Scientist: A phenylalanine on a beta strand, among aliphatic side chains, marks this site on Prevotellaceae 2-amino-4-hydroxy-6-hydroxymethyldihydropteridine pyrophosphokinase.

The target is: MDSSNQFLLLSLGTNNEQVKHMDDAQKYIDQAFTNVRYSKCIWTAPVGGGTNLYLNRLAVTSTALSYDKVVEITKDIERRLGRMAEDKRRHRVPIDIDVLQLGQSVYHDKDWQRQYVKQLLSDIGL

The starting nanobody is: QVQLVESGGGLVQAGGSLRLSCAASGSNFFFFRYGWYRQAPGKQRELVAAIIAGVLLKYADSVKGRFTLSRDNAKNTVYLQMNSLKPEDTAVYYCNVNNFKDYWGQGTQVTVSS

Predicted structure:
């Protein structure tokens, strides 16, 4: 019997060249995972002491990979996009990709409380 | 191989209650969405209630306050408690689970007489 895939829920956020970096991140994600579904994007208020708006999106796919392997992939994508923006100030986030859930395992509990996460879950889940 | 088994449908008078259940068997999959849809004769299938990512509950406006979706993780079963039933709730109710592919039950008939 083949190993079972589990759903993988990713949260994508960027406050720097937001449309471009979101598009680039999705290209890398599509290369690393199969049949990825994306929510709509939403603009959210600045965090972390900066003044730039965030663009946020959720992605859902299936994977048989472990949490550690998935994080290894997402961190590699972040580094690739971060290196391209290395000259920018500390308050700039070219891309953050967080694992919110892998199967029954939930991560980043604080993010789940944010209003935009609930809105985008409704969009991608319905 | 996911199999969904619905139960709990039937005939009830307006104002009555029914409890639908849906057990997912054949695998241990935890699904991104568990839900109930319904289809009345001549109408399109519509969402009744869903739980998304195990945390977000959504209800159709027409059933809010009357229907309650719950889930028993240990039994991989979802329940739809339907109270204050109306003739307009008459439909075939379908259990649904989804990751990126939908799985559907065979449906259970709910008939609400006036």
């Amino acid at each position: 019997m083949d190993s079972s895939n589990q759903f993988l829920l990713l949260s994508l956020g960027t406050n720097n060249e937001q449309v471009k970096h979101m598009d680039d991140a999705q290209k890398y994600i599509d290369q690393a995972f199969t049949n990825v579904r994306y929510s709509k994007c939403i603009w959210t208020a600045p965090v972390g002491g900066g003044t730039n708006l965030y663009l946020n999106r959720l992605a859902v796919t299936s994977t048989a990979l472990s949490y550690d392997k998935v994080v290894e992939i997402t961190k590699d994508i972040e580094r690739r996009l971060g290196r391209m923006a290395e000259d920018k100030r500390r308050h700039r986030v070219p891309i953050d990709i967080d694992v919110l859930q892998l199967g029954q395992s939930v991560y980043h509990d604080k993010d789940w409380q944010r209003q935009y996460v609930k809105q985008l879950l409704s969009d991608i889940g319905l | 191989q996911v199999q969904l088994v619905e139960s709990g449908g039937g005939l009830v008078q307006a104002g009555g209650s029914l409890r639908l259940s849906c057990a997912a068997s054949g695998s241990n999959f935890f699904f991104f969405r568990y839900g109930w849809y319904r289809q009345a004769p001549g109408k399109q299938r519509e969402l009744v209630a869903a739980i998304i990512a195990g945390v977000l509950l959504k209800y159709a406006d027409s059933v809010k306050g009357r229907f309650t979706l719950s889930r028993d993780n240990a039994k991989n079963t979802v329940y739809l408690q339907m109270n204050s039933l109306k003739p307009e709730d008459t439909a075939v109710y379908y259990c649904n689970v989804n990751n990126f592919k939908d799985y559907w039950g065979q449906g259970t008939q709910v008939t609400v007489s006036s």

How should I read the results?

Colleague: However believable they seem, the structures and binding effects are all computed, not measured. Numbering is sequential along each chain, with no antibody scheme. Replacements are always in the nanobody.

Scientist: What about F29S, F30S and L56F? In CDR1, F29 grazes target N5 and Q6, and F30 rests on target F7, G103 and Q104. In CDR2, L56 meets target L121 and S122.

Colleague: That design is computed to be unfavorable. It yields no reliable pose, so the cause is unclear.

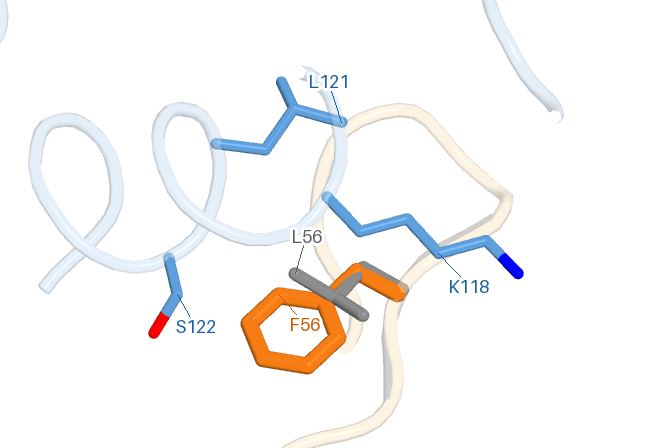
L56F is overlaid on the parent's pose near target K118, L121 and S122, with the old side chain gray, the new orange and the target blue. The close-ups each come from a single predicted structure, whose polar contacts are dashed; the text counts only contacts that most of the models share.

Scientist: And F31I alone? This CDR1 ring just brushes target F7.

Colleague: The calculation disfavors it, and no dependable pose emerges. With so little direct contact, the ring may instead help shape the loop.

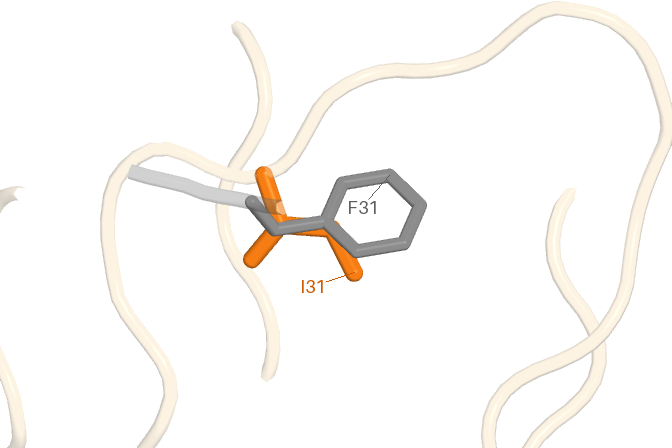
F31I is shown with no target residue near enough to draw.

Scientist: Suppose F29S and F31I accompany Y34M, at a CDR1 position without steady target contact?

Colleague: Together they are expected to reduce affinity, and the placement is uncertain. F31I plausibly contributes, given its result alone.

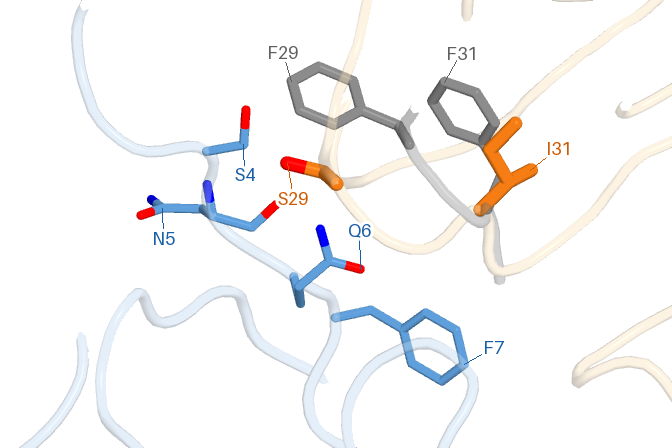
F29S and F31I are overlaid on the parent's pose beside target S4, N5, Q6 and F7.

Scientist: What of G54L, L56F and N98D? G54 in CDR2 has no lasting contact, L56 lies against target L121 and S122, and N98 in CDR3 hydrogen-bonds to target R37.

Colleague: This design is strongly favored by the calculation and becomes the parent sequence. L54 reaches target Q101 and Q104, F56 covers target K118 and L121, and D98 forms a salt bridge with R37. Binder F100 also gains target F7, while binder F30 loses target G103, and binder F32 and I52 lose L121. Charge pairing and added packing probably help, but no single replacement can take the credit.

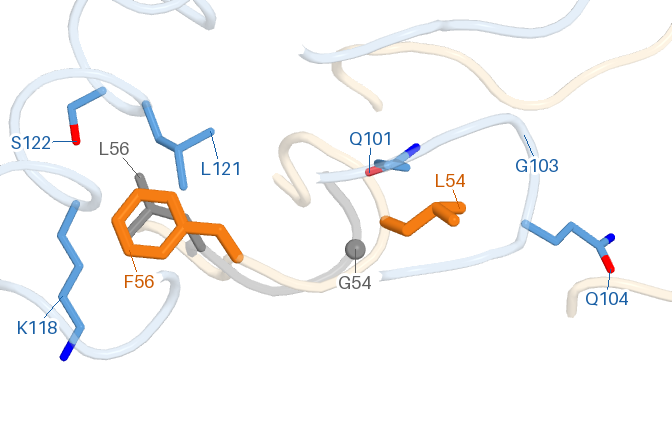
L56F and G54L appear with target Q101, Q104, K118 and L121.

Scientist: From there, how do F30S, A53G and K58D fare? F30 now touches target Q104, while A53 and K58 in CDR2 touch target W112 and L126, respectively.

Colleague: They are computed to be highly unfavorable, with no trustworthy pose. Glycine might loosen CDR2, or aspartate might suit a leucine neighbor poorly.

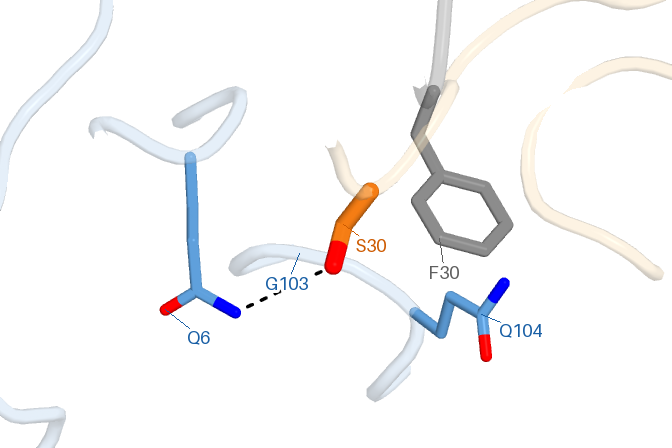
F30S appears with target Q6, G103 and Q104.

Scientist: And F29S by itself? F29 has no steady contact in this parent.

Colleague: It is expected to enhance affinity, and it joins the parent sequence. Serine makes no steady contact either, so contacts don't explain the gain. Its earlier appearances, with other replacements and on a different parent, give no sign of this benefit.

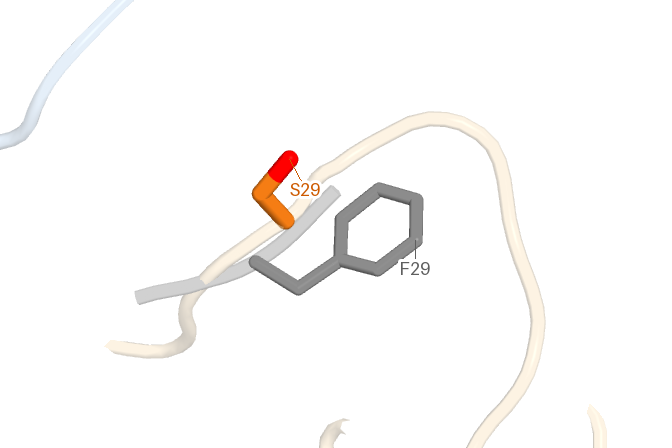
F29S is shown with no target residue in drawing range.

Scientist: What about F30I, F31I and L54T? F30 and L54 both lean on target Q104, and F31 skims target F7.

Colleague: The combination is disfavored by the calculation. Yet I30 contacts target F7, G103 and Q104, and T54 touches F7 and hydrogen-bonds to target Q101. I31 still skims F7, and binder A53 gains it, but binder F32 loses target L9. The added contacts may not repay disturbed packing around F32.

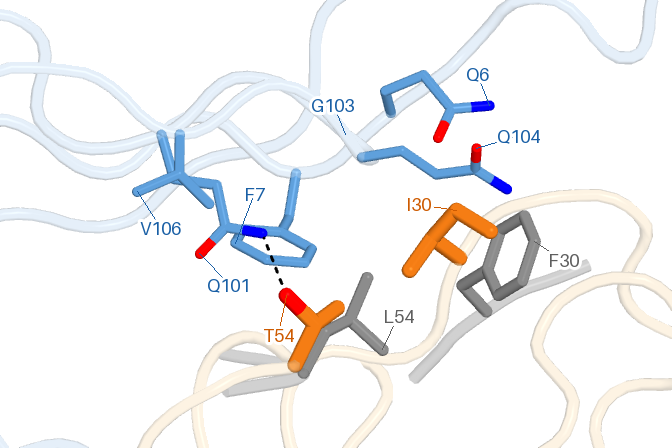
L54T and F30I appear with target F7, Q101, G103 and Q104.

Scientist: Consider F30W, A50S and F56Y. F30 meets target Q104, A50 in CDR2 grazes target L126, and F56 covers target K118 and L121.

Colleague: These are expected to reduce affinity sharply. Without a credible pose, I can only suggest that tryptophan crowds its neighbors or that the new hydroxyls are costly to bury.

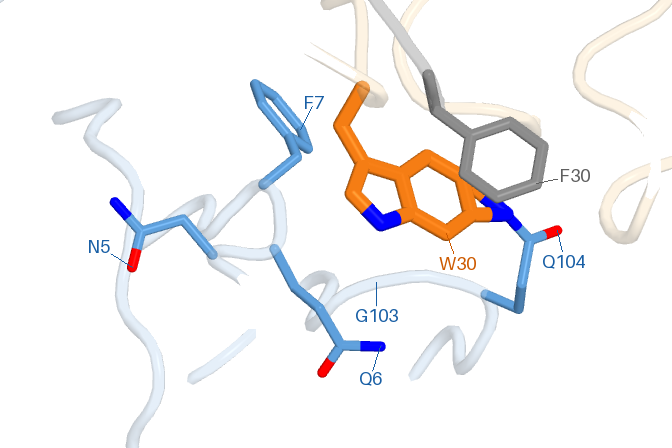
F30W appears with target F7, G103 and Q104.

Scientist: How does F31I alone behave in this parent, where F31 still only brushes target F7?

Colleague: It is computed to be very unfavorable. I31 holds no steady contact, and its surroundings shift. Binder F30 trades target Q104 for F7, and binder L54 gains target Q101. Binder A53 gains F7 but loses its backbone hydrogen bond to Q101, and binder F32 again loses target L9. This suggests the ring positions its neighbors in a way that branched isoleucine cannot.

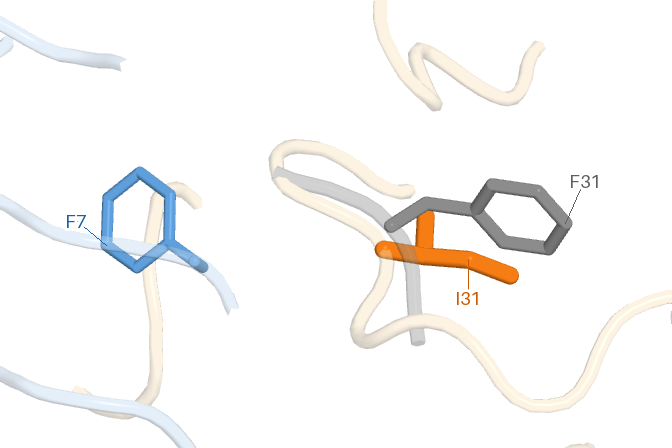
F31I appears beside target F7.

Scientist: And F31I with A53V and F100W? A53 has that backbone bond and touches target W112, while F100 in CDR3 sits against target F7, T61 and S62.

Colleague: The calculation strongly disfavors them and settles on no pose. F31I could suffice, so the effect of the two larger side chains remains unknown.

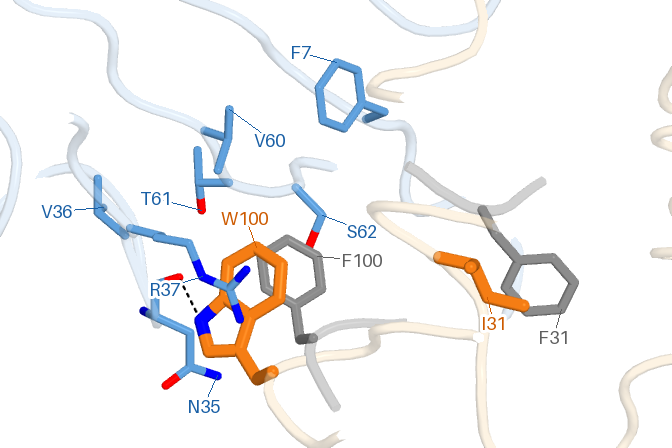
F100W and F31I appear with target F7, V60, T61 and S62.

Scientist: What happens with R33Y, L54S and F100D? R33 in CDR1 hydrogen-bonds to the backbone of target G125, L54 meets target Q104, and F100 occupies that patch beside target F7.

Colleague: The design is expected to reduce affinity greatly, and its geometry is unresolved. Putting a charge against a nonpolar ring is one plausible cost, and removing arginine's hydrogen bond is another.

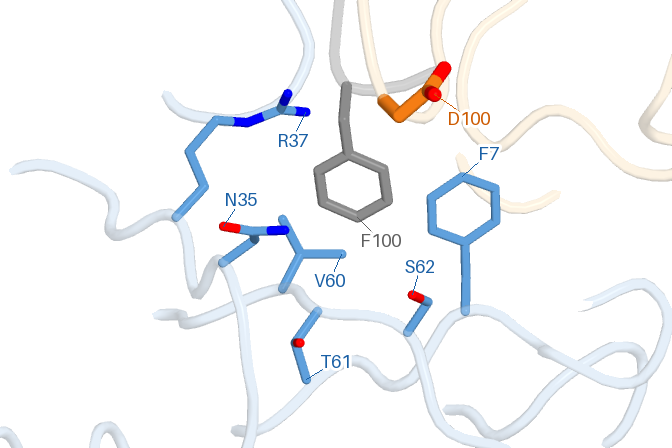
F100D is overlaid on the parent's pose near target F7, T61 and S62.

Scientist: How about N28D, I52Q and F100Y? Besides altering the same ring, they replace N28 in CDR1, which lacks steady contact, and I52 in CDR2, which nestles against target L121, G125 and L126.

Colleague: They are heavily disfavored by the calculation, with no convincing placement. Polar glutamine may fit poorly between leucines, though its effect isn't isolated.

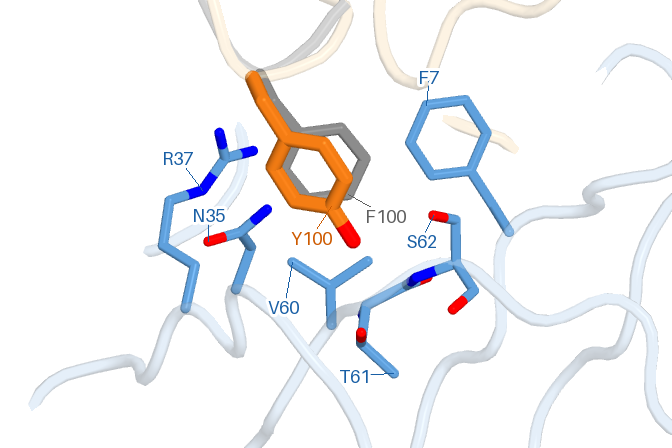
F100Y is overlaid on the parent's pose near target F7, T61 and S62.

Scientist: And F31Q, F32Y and V55W? F31 grazes target F7, F32 contacts target F7, L9, V60, I124 and G125, and V55 in CDR2 touches target W112.

Colleague: That set is computed to be markedly unfavorable and gives no reliable pose. A hydroxyl in F32's greasy pocket, crowding at W112 or loss of the F31 ring could each contribute.

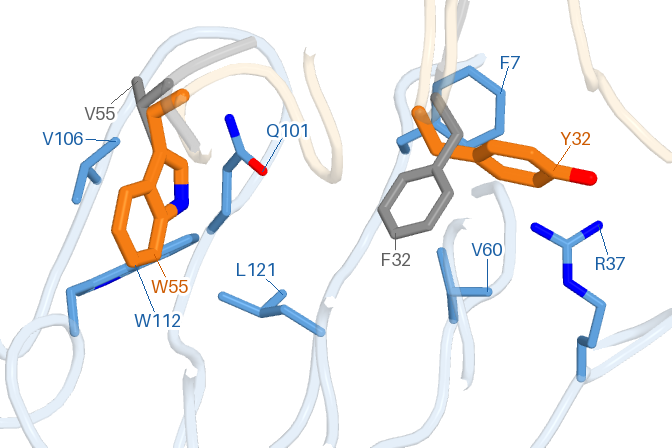
F32Y and V55W are overlaid on the parent's pose near target F7, V60, W112 and L121.

Scientist: What does F30S do alone, removing the ring that rests on target Q104?

Colleague: It is computed to be about neutral, so the parent sequence keeps F30. S30 lightly touches target F7 and Q104, and binder N73 gains a hydrogen bond to Q104, perhaps compensating. That points toward A53G or K58D as the earlier liability, although the parent differs.

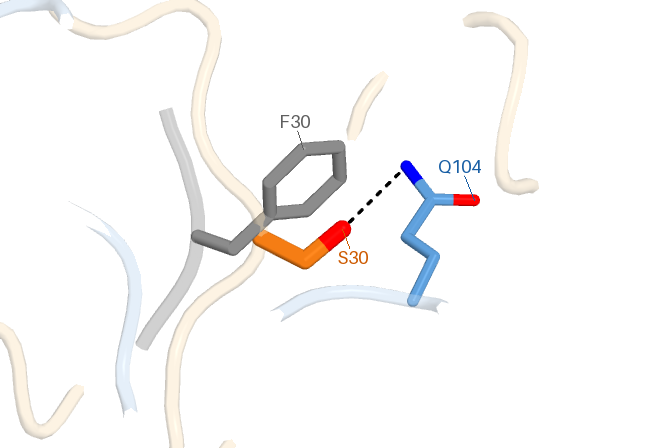
F30S appears beside target Q104.

Scientist: And Y34M alone, given that Y34 has no steady target contact?

Colleague: The calculation disfavors it. Methionine has none either, so contacts offer no explanation. Tyrosine may support the nanobody's own structure.

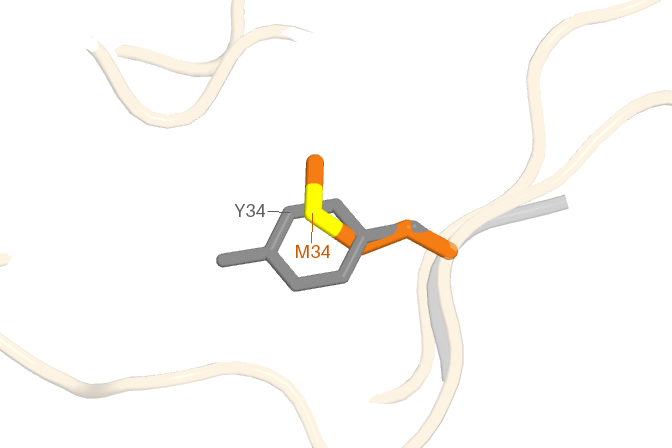
Y34M is shown with no target residue close enough to include.

Scientist: What about S27Y, F31H and R33Q in CDR1? S27 has no persistent contact, F31 skims target F7, and R33 bonds to the backbone of target G125.

Colleague: They are expected to reduce affinity substantially, and no pose is dependable. Losing F31's presumed support or R33's reach might be responsible.

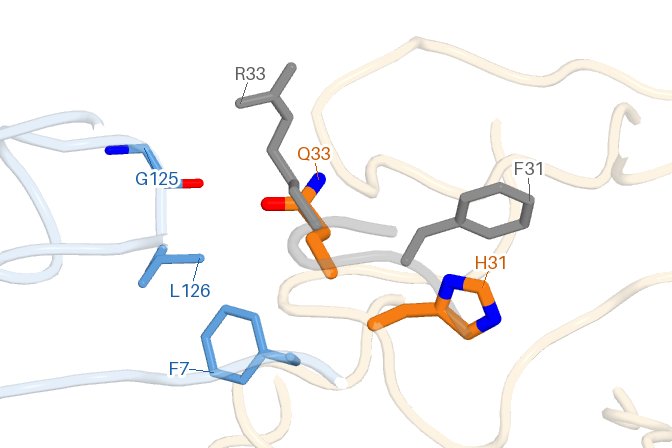
R33Q and F31H appear with target F7, G125 and L126.

Scientist: Which design comes out best overall?

Colleague: The one carrying F29S, G54L, L56F and N98D. The calculation strongly favors it over the start, with moderate confidence in its interface.

Its sequence is: QVQLVESGGGLVQAGGSLRLSCAASGSNSFFFRYGWYRQAPGKQRELVAAIIALVFLKYADSVKGRFTLSRDNAKNTVYLQMNSLKPEDTAVYYCNVDNFKDYWGQGTQVTVSS

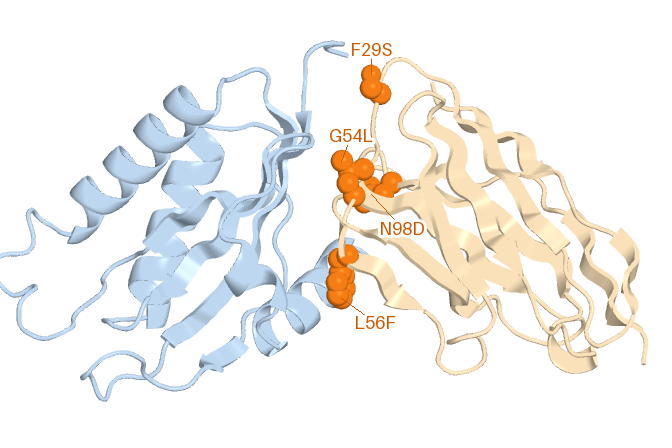
The whole final complex shows the target in pale blue, the binder in pale orange and the replaced side chains as orange spheres.

Scientist: So what does this target want from a binder?

Colleague: The predictions favor a largely nonpolar face. Binder F32 fills the pocket around target F7, L9, V60 and I124, and binder F100 also meets F7. In CDR2, aliphatic I52 and aromatic F56 flank target L121, compact A53 and V55 meet target W112, and L54 lies on target Q104. Framework L47 touches target L126. The polar anchors include an acid at binder 98 for target R37 and an arginine at binder 33 for the backbone of target G125. Most of these preferences are inferred from contacts and combined replacements.

Single replacements give firmer guidance: the predictions favor serine over phenylalanine at binder 29, accept either at 30, and favor keeping F31 and Y34 despite their scant contact. They disfavor the combinations that add polarity at 32, 52, 56 or 100, or bulk beside target W112.